# Nanobody side chains against a DinB family protein

The surface covered by the starting nanobody was mainly a helical stretch of a DinB family protein from Terrabacteria group bacterium ANGP1, along with a loop near its N-terminus. Small hydrophobic side chains sat among glutamines and charged residues there, facing the nanobody's framework, CDR2 and CDR3.

Target sequence: MQLCRSTKRPSSGQGGGNVEDRALIQQQLAVSHQIVKQCLGDITEGEAGRVQAAILTPVVWQIGHLALTNTNFIQRAGATSGVTLPARYPELFKTGTGGPANYPPLSEVVKAFDDTHAALMRTVAETKLETPAEGPRGLWKNYSEMFSFANTHRWYHIGKINSLRALLGKPRLFG

Starting nanobody: EVQLVESGGGLVQAGGSLRLSCVASGIDISKHIMAWYRQPPGNERDWVATIFGKLLVYADSVKGRFTVSRDNAKNTLYLQMNSLEPEDTATYYCWDQFNGIWGQGTLVTVSS

Folding the sequences together gives this model.
Amino acid sequence: MQLCRSTKRPSSGQGGGNVEDRALIQQQLAVSHQIVKQCLGDITEGEAGRVQAAILTPVVWQIGHLALTNTNFIQRAGATSGVTLPARYPELFKTGTGGPANYPPLSEVVKAFDDTHAALMRTVAETKLETPAEGPRGLWKNYSEMFSFANTHRWYHIGKINSLRALLGKPRLFG
Amino acid sequence: EVQLVESGGGLVQAGGSLRLSCVASGIDISKHIMAWYRQPPGNERDWVATIFGKLLVYADSVKGRFTVSRDNAKNTLYLQMNSLEPEDTATYYCWDQFNGIWGQGTLVTVSS
Repeated sequence: MQLCRSTKRPSSGQGGGNVEDRALIQQQLAVSHQIVKQCLGDITEGEAGRVQAAILTPVVWQIGHLALTNTNFIQRAGATSGVTLPARYPELFKTGTGGPANYPPLSEVVKAFDDTHAALMRTVAETKLETPAEGPRGLWKNYSEMFSFANTHRWYHIGKINSLRALLGKPRLFG
Repeated sequence: EVQLVESGGGLVQAGGSLRLSCVASGIDISKHIMAWYRQPPGNERDWVATIFGKLLVYADSVKGRFTVSRDNAKNTLYLQMNSLEPEDTATYYCWDQFNGIWGQGTLVTVSS
């Protein structure tokens, strides 16, 4: 007997659709969070702030940017993160920044990323995912798609971190 | 045709252990993100654990008690479940992220 032949997914009722979306979004964000953490495991504080080329933002910027954007996605979902980021973070880490600066220690920025990630996970758990929400340039049409885009955005920055690791001479962790 | 077949479920007392297996065919699981999910009776499906290469990621509720692993020669995914609690009672499913394919599940019942 072919127990797993069907492409049908086990669920308590595929009619909800969004039950599968929530668990999948949670799994994907948990994975990308841990991949970011693993990419940083052998990065020193001095390496994290290193500007390796004029157009390459440093590792610490990548992480601070992810921490900031976690809070932006929470706010777009109509929630509050419960996390107070240091006052300098928006000007240091918003899109379009990342030049030479007196960046905070990587350890501080990683804590901010971890805290805002946990808050984002709580927001995903509590939000009605089918709620309409319009993203810039039509990137999403409800909260489910928005949180999925949050993961896509992380992978964009994971790619940049992986390239910065290579420039620092670090071992390849994936692809 | 991709197929995933779970086994190893059963009845166990709280504090006990079980090892679940998921035998895959039609894919090489060593090249895929593979996961365990579970669906408690009457509840939504929850994510349990994910394996991708050397990366092992766990839901907070199972961290330290469950271990995901694989045997590439047997193309089999495992979930070792220790220190089981009644809240772990669920049907457990393996999942191949790339193809979006689920197994049919194996029931674990943890009695107090």

All structures and binding changes here came from a computational model of the interface, and none was measured. Numbering is sequential along each chain, with no antibody scheme applied. Swaps always refer to the binder, and each round was built on and compared with the incumbent, the best design up to that point.

## CDR2 and the target helix

Round 1 was V57H. The binder's Val57, in CDR2, had rested against target Ala30 and Gln34. The variant was predicted to bind far more weakly than the incumbent. No reliable pose emerged, so the reason is a guess: a larger, polar ring may fit poorly against the small alanine.

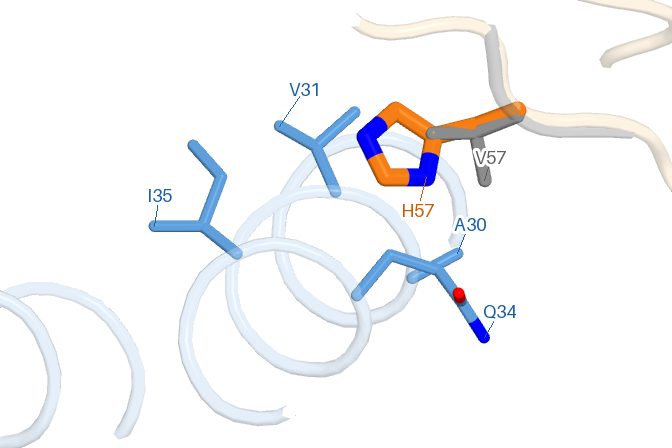
V57H laid onto the earlier pose near target Ala30, Val31, Gln34 and Ile35, with the old side chain gray, the new one orange and target residues blue. Each close-up shows one of several predicted models, with close polar atoms joined by dashes; the text follows the consensus of the predictions, so the two can differ.

Round 2 combined L55V+V57I+Q97R. Besides Val57, this changed Leu55, which lay against target Ile35, and CDR3's Gln97, which hydrogen-bonded to target Gln27. The predicted outcome was a large loss of affinity. The complex could not be placed with confidence, and no single swap could be blamed.

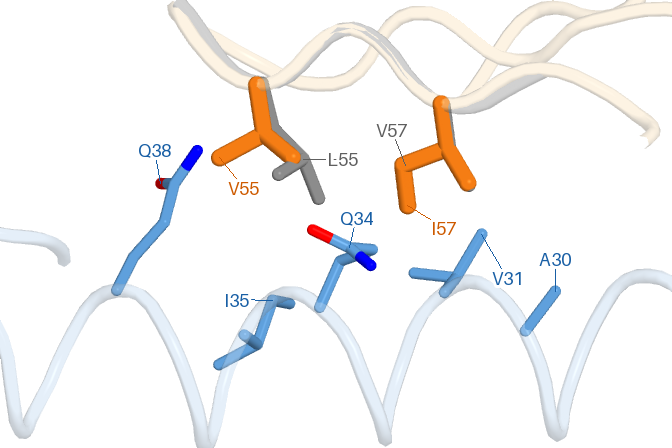
V57I and L55V laid onto the earlier pose beside target Ala30, Val31, Gln34, Ile35 and Gln38.

Round 3, L55N+V57Y+G100W, replaced the same CDR2 pair and CDR3's Gly100, which had no lasting target contact. In the model, this seemed to disfavor complex formation strongly. Again there was no trustworthy pose. Lost hydrophobic packing and crowding by the new rings were both possible causes.

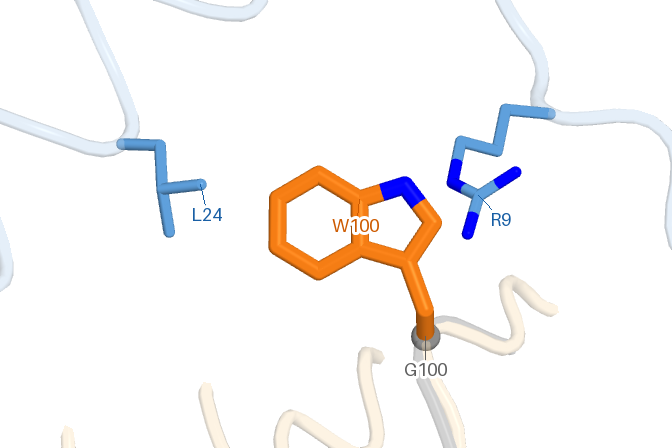
G100W laid onto the earlier pose, with target Arg9 and Leu24.

Round 4 tried L55Q alone, changing the leucine that met target Ile35. The swap was predicted to make the nanobody bind about the same, and the incumbent stayed. Gln55 lay against target Gln34 and Gln38 and hydrogen-bonded to Gln34. As the pose shifted, binder Phe52 picked up target Ile35, but binder Glu44 approached the like charge of target Glu20. Gains and losses may have cancelled.

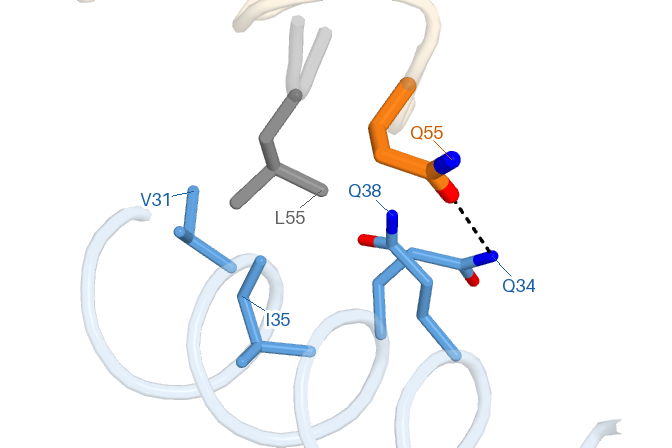
L55Q with target Val31, Gln34, Ile35 and Gln38.

Round 5 isolated V57I, at the valine over target Ala30 and Gln34. This variant was predicted to bind more strongly, and it became the incumbent. Ile57 kept both contacts and reached target Val31, while a shift in pose brought binder Phe52 against target Ile35. The extra carbon probably extended the hydrophobic packing without histidine's polarity or shape.

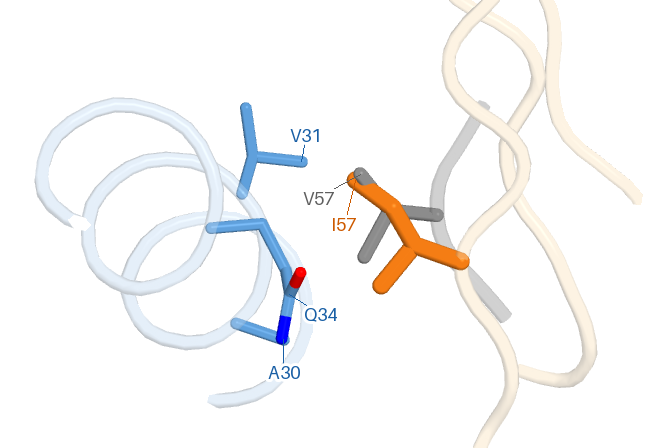
V57I with target Ala30, Val31 and Gln34.

Round 6 was T50M+I57N+W95S. CDR2's Thr50 had touched target Val31 and hydrogen-bonded to Gln27, Ile57 had covered target Ala30, Val31 and Gln34, and CDR3's Trp95 had leaned on target Leu24. The prediction was a steep drop in affinity. No dependable pose was found. Making two hydrophobic contact residues polar was a plausible cause, though Met50 could also have contributed.

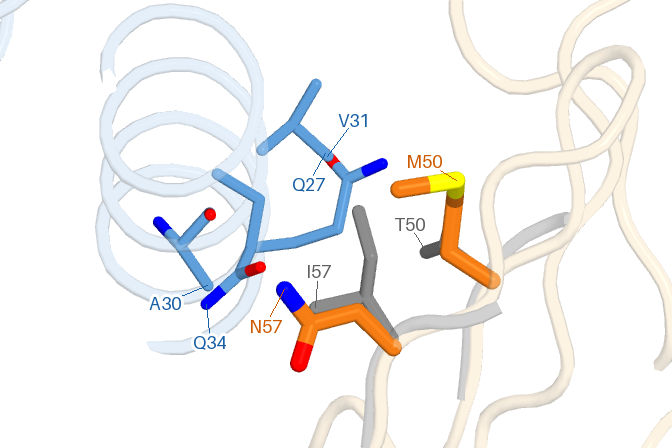
I57N and T50M laid onto the earlier pose near target Gln27, Ala30, Val31 and Gln34.

Round 7 tested L55V by itself, with Leu55 now touching target Gln34 and Ile35. Relative to the incumbent, it seemed to disfavor the modelled complex. Val55 kept Gln34 but lost Ile35. Reach may matter more here than hydrophobicity alone, since the longer, polar glutamine had been tolerated.

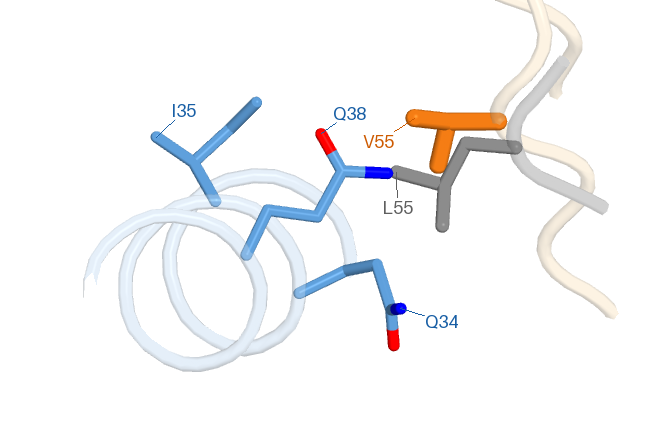
L55V with target Gln34, Ile35 and Gln38.

## The CDR1 and CDR3 flanks of the interface

Round 8 brought I33M+F52W+I57V. CDR1's Ile33 had only grazed target Gln27, CDR2's Phe52 had met target Ile35, and Ile57 had spanned target Ala30, Val31 and Gln34. The set was predicted to make the nanobody bind better, and it was carried forward.

In the adjusted pose, Met33 reached target Val31, Trp52 met target Val31 and Trp155, and Val57 kept the isoleucine's partners. Binder Leu55 also gained target Val31, and framework Trp47 gained target Gln26. Fuller burial of the hydrophobic surface around Val31 was a likely explanation, but the credit belonged to the whole set.

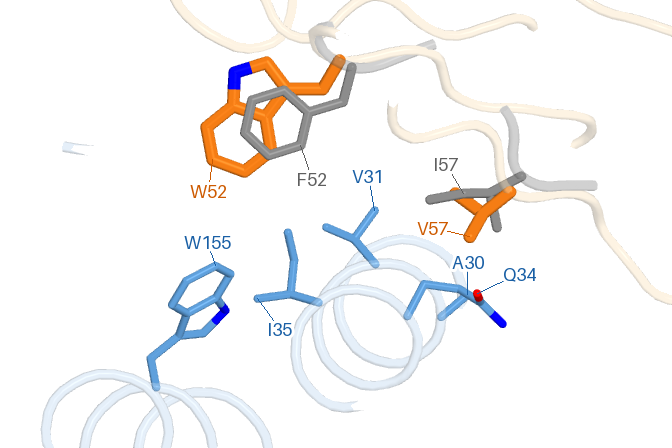
I57V and F52W with target Ala30, Val31, Gln34, Ile35 and Trp155.

Round 9 tried T50N+W52V+W95F. Thr50 had engaged target Gln27 and Val31, Trp52 target Val31 and Trp155, and Trp95 target Leu24. The variant was expected to bind much more weakly. It gave no credible pose. Shrinking both tryptophans may have removed too much packing surface, although the asparagine's role could not be separated.

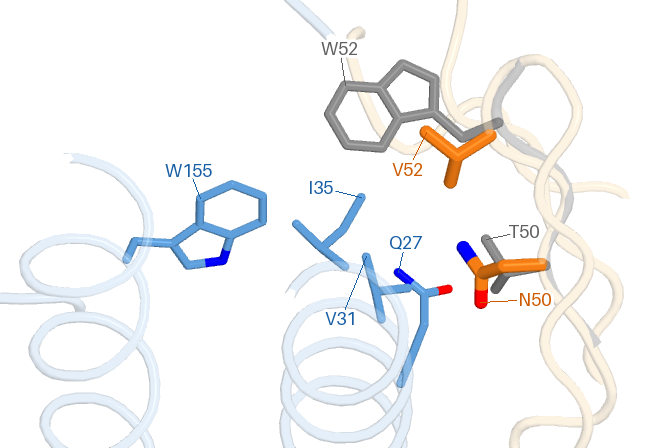
W52V and T50N laid onto the earlier pose near target Gln27, Val31, Ile35 and Trp155.

Round 10, H32S+G100D+I101V, changed CDR1's His32 and CDR3's Gly100 and Ile101, none of which touched the target consistently. The predicted outcome was a gain of affinity, making this the incumbent. The new residues made no steady contacts either, and the pose moved enough to break the hydrogen bond from binder Thr50 to target Gln27. The contacts did not explain the gain.

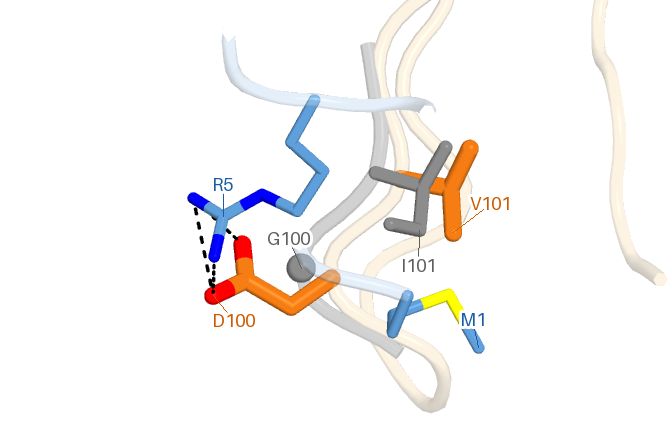
G100D and I101V, with the old binder laid onto the new pose, and target Met1 and Arg5.

Round 11 was Q97N, shortening the side chain that hydrogen-bonded to target Gln27. This seemed to leave modelled complex formation essentially unaffected, so Gln97 stayed. Asn97 kept the bond, and binder Trp47 and Thr50 also formed hydrogen bonds to Gln27. Either amide apparently served, and the added bonds brought no clear benefit.

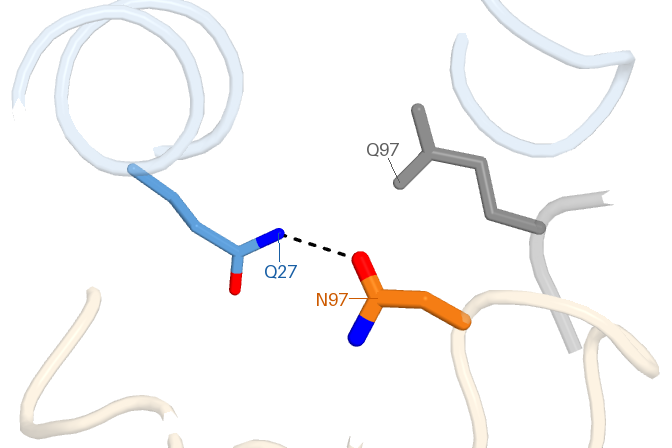
Q97N with target Gln27.

Round 12 combined M33F+A35G+L55F. Met33 had by then only brushed target Gln27 and Val31, CDR1's Ala35 had skimmed Gln27, and Leu55 had covered target Val31, Gln34 and Ile35. The swaps were predicted to make the nanobody bind far worse. Phe33 met target Leu3, Gly35 had no steady partner, and Phe55 lay against target Ile35 and Gln38. Framework Tyr37 lost its packing and hydrogen bond with target Gln27, suggesting that the swaps together had unseated the binder.

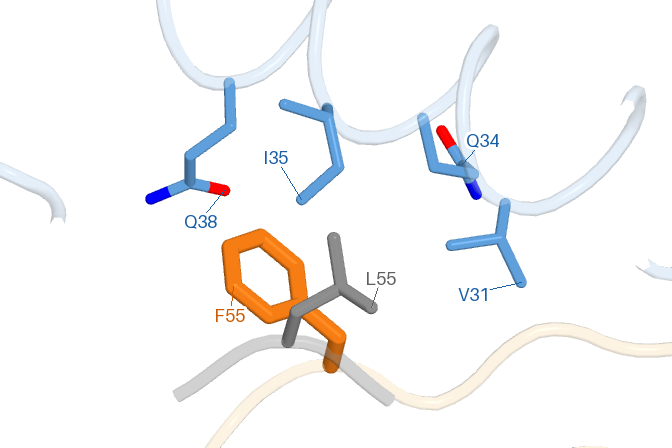
L55F with target Val31, Gln34, Ile35 and Gln38.

Round 13 was L55V+W95Y+V101M. Leu55 had touched target Val31, Gln34 and Ile35, Trp95 had touched target Leu24, and Val101 had no regular partner. The variant was predicted to bind more weakly. Val55 missed Val31, while neither Tyr95 nor Met101 held a contact. In the shifted pose, binder Thr50 also left target Val31 and Tyr37 left target Gln27. New hydrogen bonds, from binder Thr50 to target Gln27 and the binder's Lys54 backbone to target Gln38, apparently could not offset the lost packing.

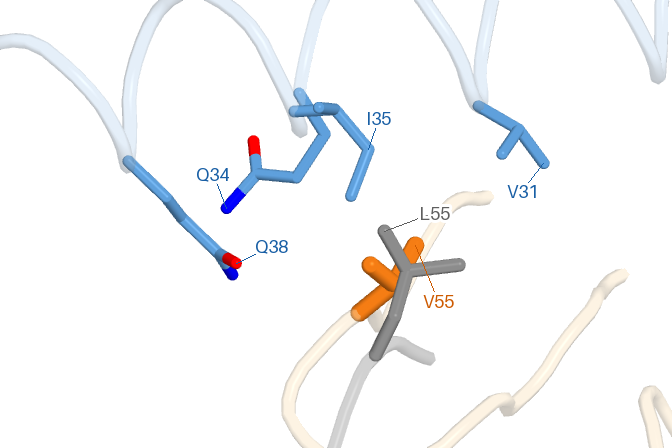
L55V with target Val31, Gln34, Ile35 and Gln38.

## The patch around target Val31 and Gln27

Round 14 tried L55A, trimming the leucine that covered target Val31, Gln34 and Ile35. The predicted outcome was a large loss of affinity. Ala55 only grazed target Ile35 and Gln38. The binder shifted, its Trp47 leaving target Ala23 and Gln26 and its Tyr37 losing the hydrogen bond to Gln27. With glutamine tolerated and valine unfavorable earlier, this suggested that a long side chain here helps seat the whole binder.

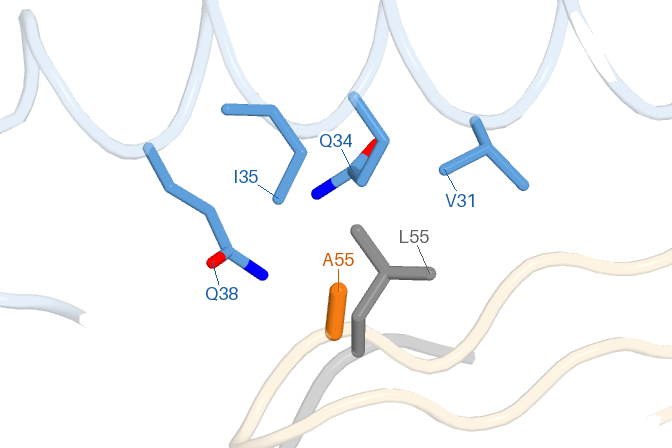
L55A with target Val31, Gln34, Ile35 and Gln38.

Round 15 was T50S, at the threonine resting on target Val31. It seemed to disfavor the modelled complex sharply. The pose moved, and Ser50 hydrogen-bonded to target Gln27 but no longer touched Val31. Serine keeps threonine's hydroxyl and lacks its methyl, so that small nonpolar contact was probably worth more than the hydrogen bond.

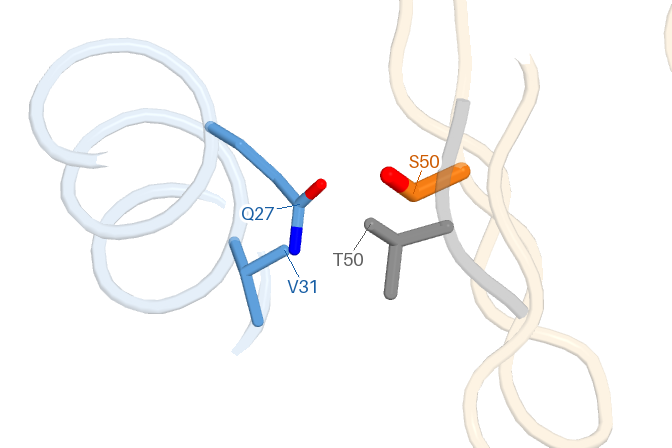
T50S with target Gln27 and Val31.

Round 16 combined T50I+W52F+V57T. Thr50 had met target Val31, Trp52 target Trp155, and Val57 target Ala30 and Gln34. The set was predicted to make the nanobody bind much worse. Ile50 touched target Gln27 and Val31, and Thr57 kept valine's partners, but Phe52 had no steady contact. Binder Tyr37 also stopped packing against target Ala23 and Gln27. The smaller ring, a bulkier residue at 50 or a hydroxyl at 57 could each have contributed.

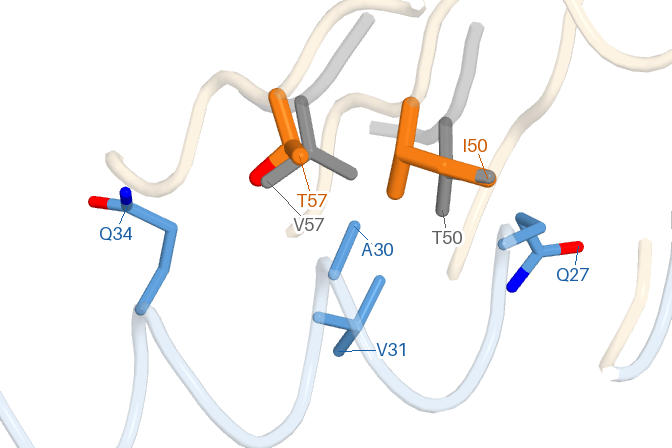
V57T and T50I with target Gln27, Ala30, Val31 and Gln34.

Round 17 was W52F+L55V+V57I. Trp52 had rested on target Trp155, Leu55 on target Val31, Gln34 and Ile35, and Val57 on target Ala30 and Gln34. This variant was expected to bind far more weakly. In the altered pose, Phe52 met target Phe174 in place of Trp155, and Val55 lost Val31. Binder Ile57 and Met33 both reached Val31, apparently without compensating, even though V57I had helped an earlier design.

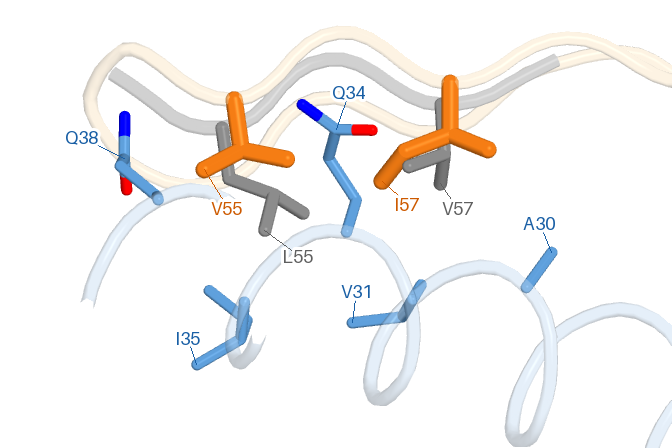
L55V and V57I with target Ala30, Val31, Gln34, Ile35 and Gln38.

Round 18 tried A35P+Q97E+D100E. Ala35 had lightly touched target Gln27, Gln97 had hydrogen-bonded to it, and Asp100 had no steady partner. The prediction was a severe loss of affinity, and no pose could be trusted. Proline may have distorted the binder's backbone, and glutamate cannot normally donate a hydrogen bond as glutamine can, but neither idea was tested alone.

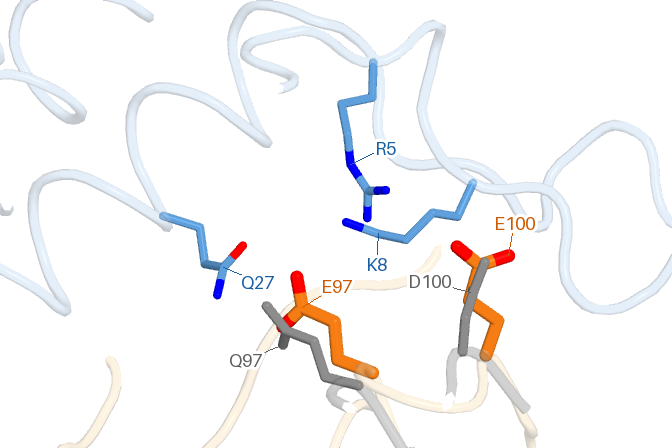
D100E and Q97E laid onto the earlier pose, with target Arg5, Lys8 and Gln27.

## The whole interface

The best design was the round 10 incumbent, carrying H32S+I33M+F52W+G100D+I101V, with position 57 back at valine. It was predicted to bind far better than the starting nanobody, and its interface was modelled with confidence.

Final nanobody: EVQLVESGGGLVQAGGSLRLSCVASGIDISKSMMAWYRQPPGNERDWVATIWGKLLVYADSVKGRFTVSRDNAKNTLYLQMNSLEPEDTATYYCWDQFNDVWGQGTLVTVSS

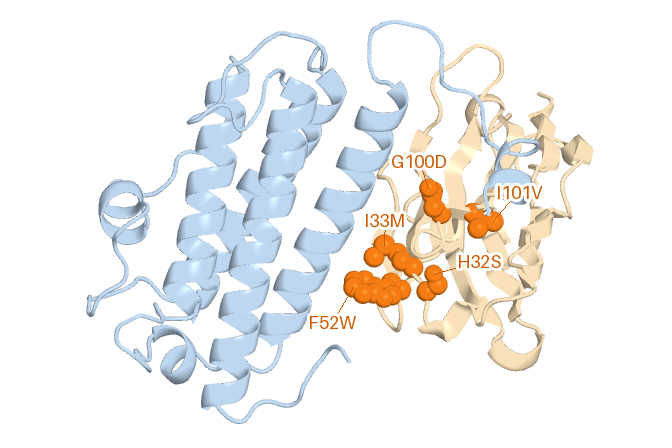
The final complex, with the target pale blue, the binder pale orange and side chains that differ from the start as orange spheres.

The predictions favor a binder that covers target Ala30, Val31, Gln34 and Ile35 with well-fitted CDR2 side chains. That means threonine at binder position 50, a long residue at 55 (leucine, with glutamine comparable in the starting design), and valine or isoleucine at 57. They also favor tryptophans at binder positions 52 and 95, against target Trp155 and Leu24, though these were only ever changed alongside other residues.

Target Gln27 suits a neutral amide at binder position 97, supported by framework Tyr37 and Trp47, which also cover target Ala23. These framework residues were never varied. Nor were binder Gln39, bonded to the backbone of target Ser11, and Glu44, against target Val19.

The predictions argue against shortening Leu55, removing the methyl of Thr50 or placing histidine at 57. Extra hydrogen bonds did not rescue designs that lost packing, so the modelled interface favors keeping the hydrophobic fit around target Val31 first.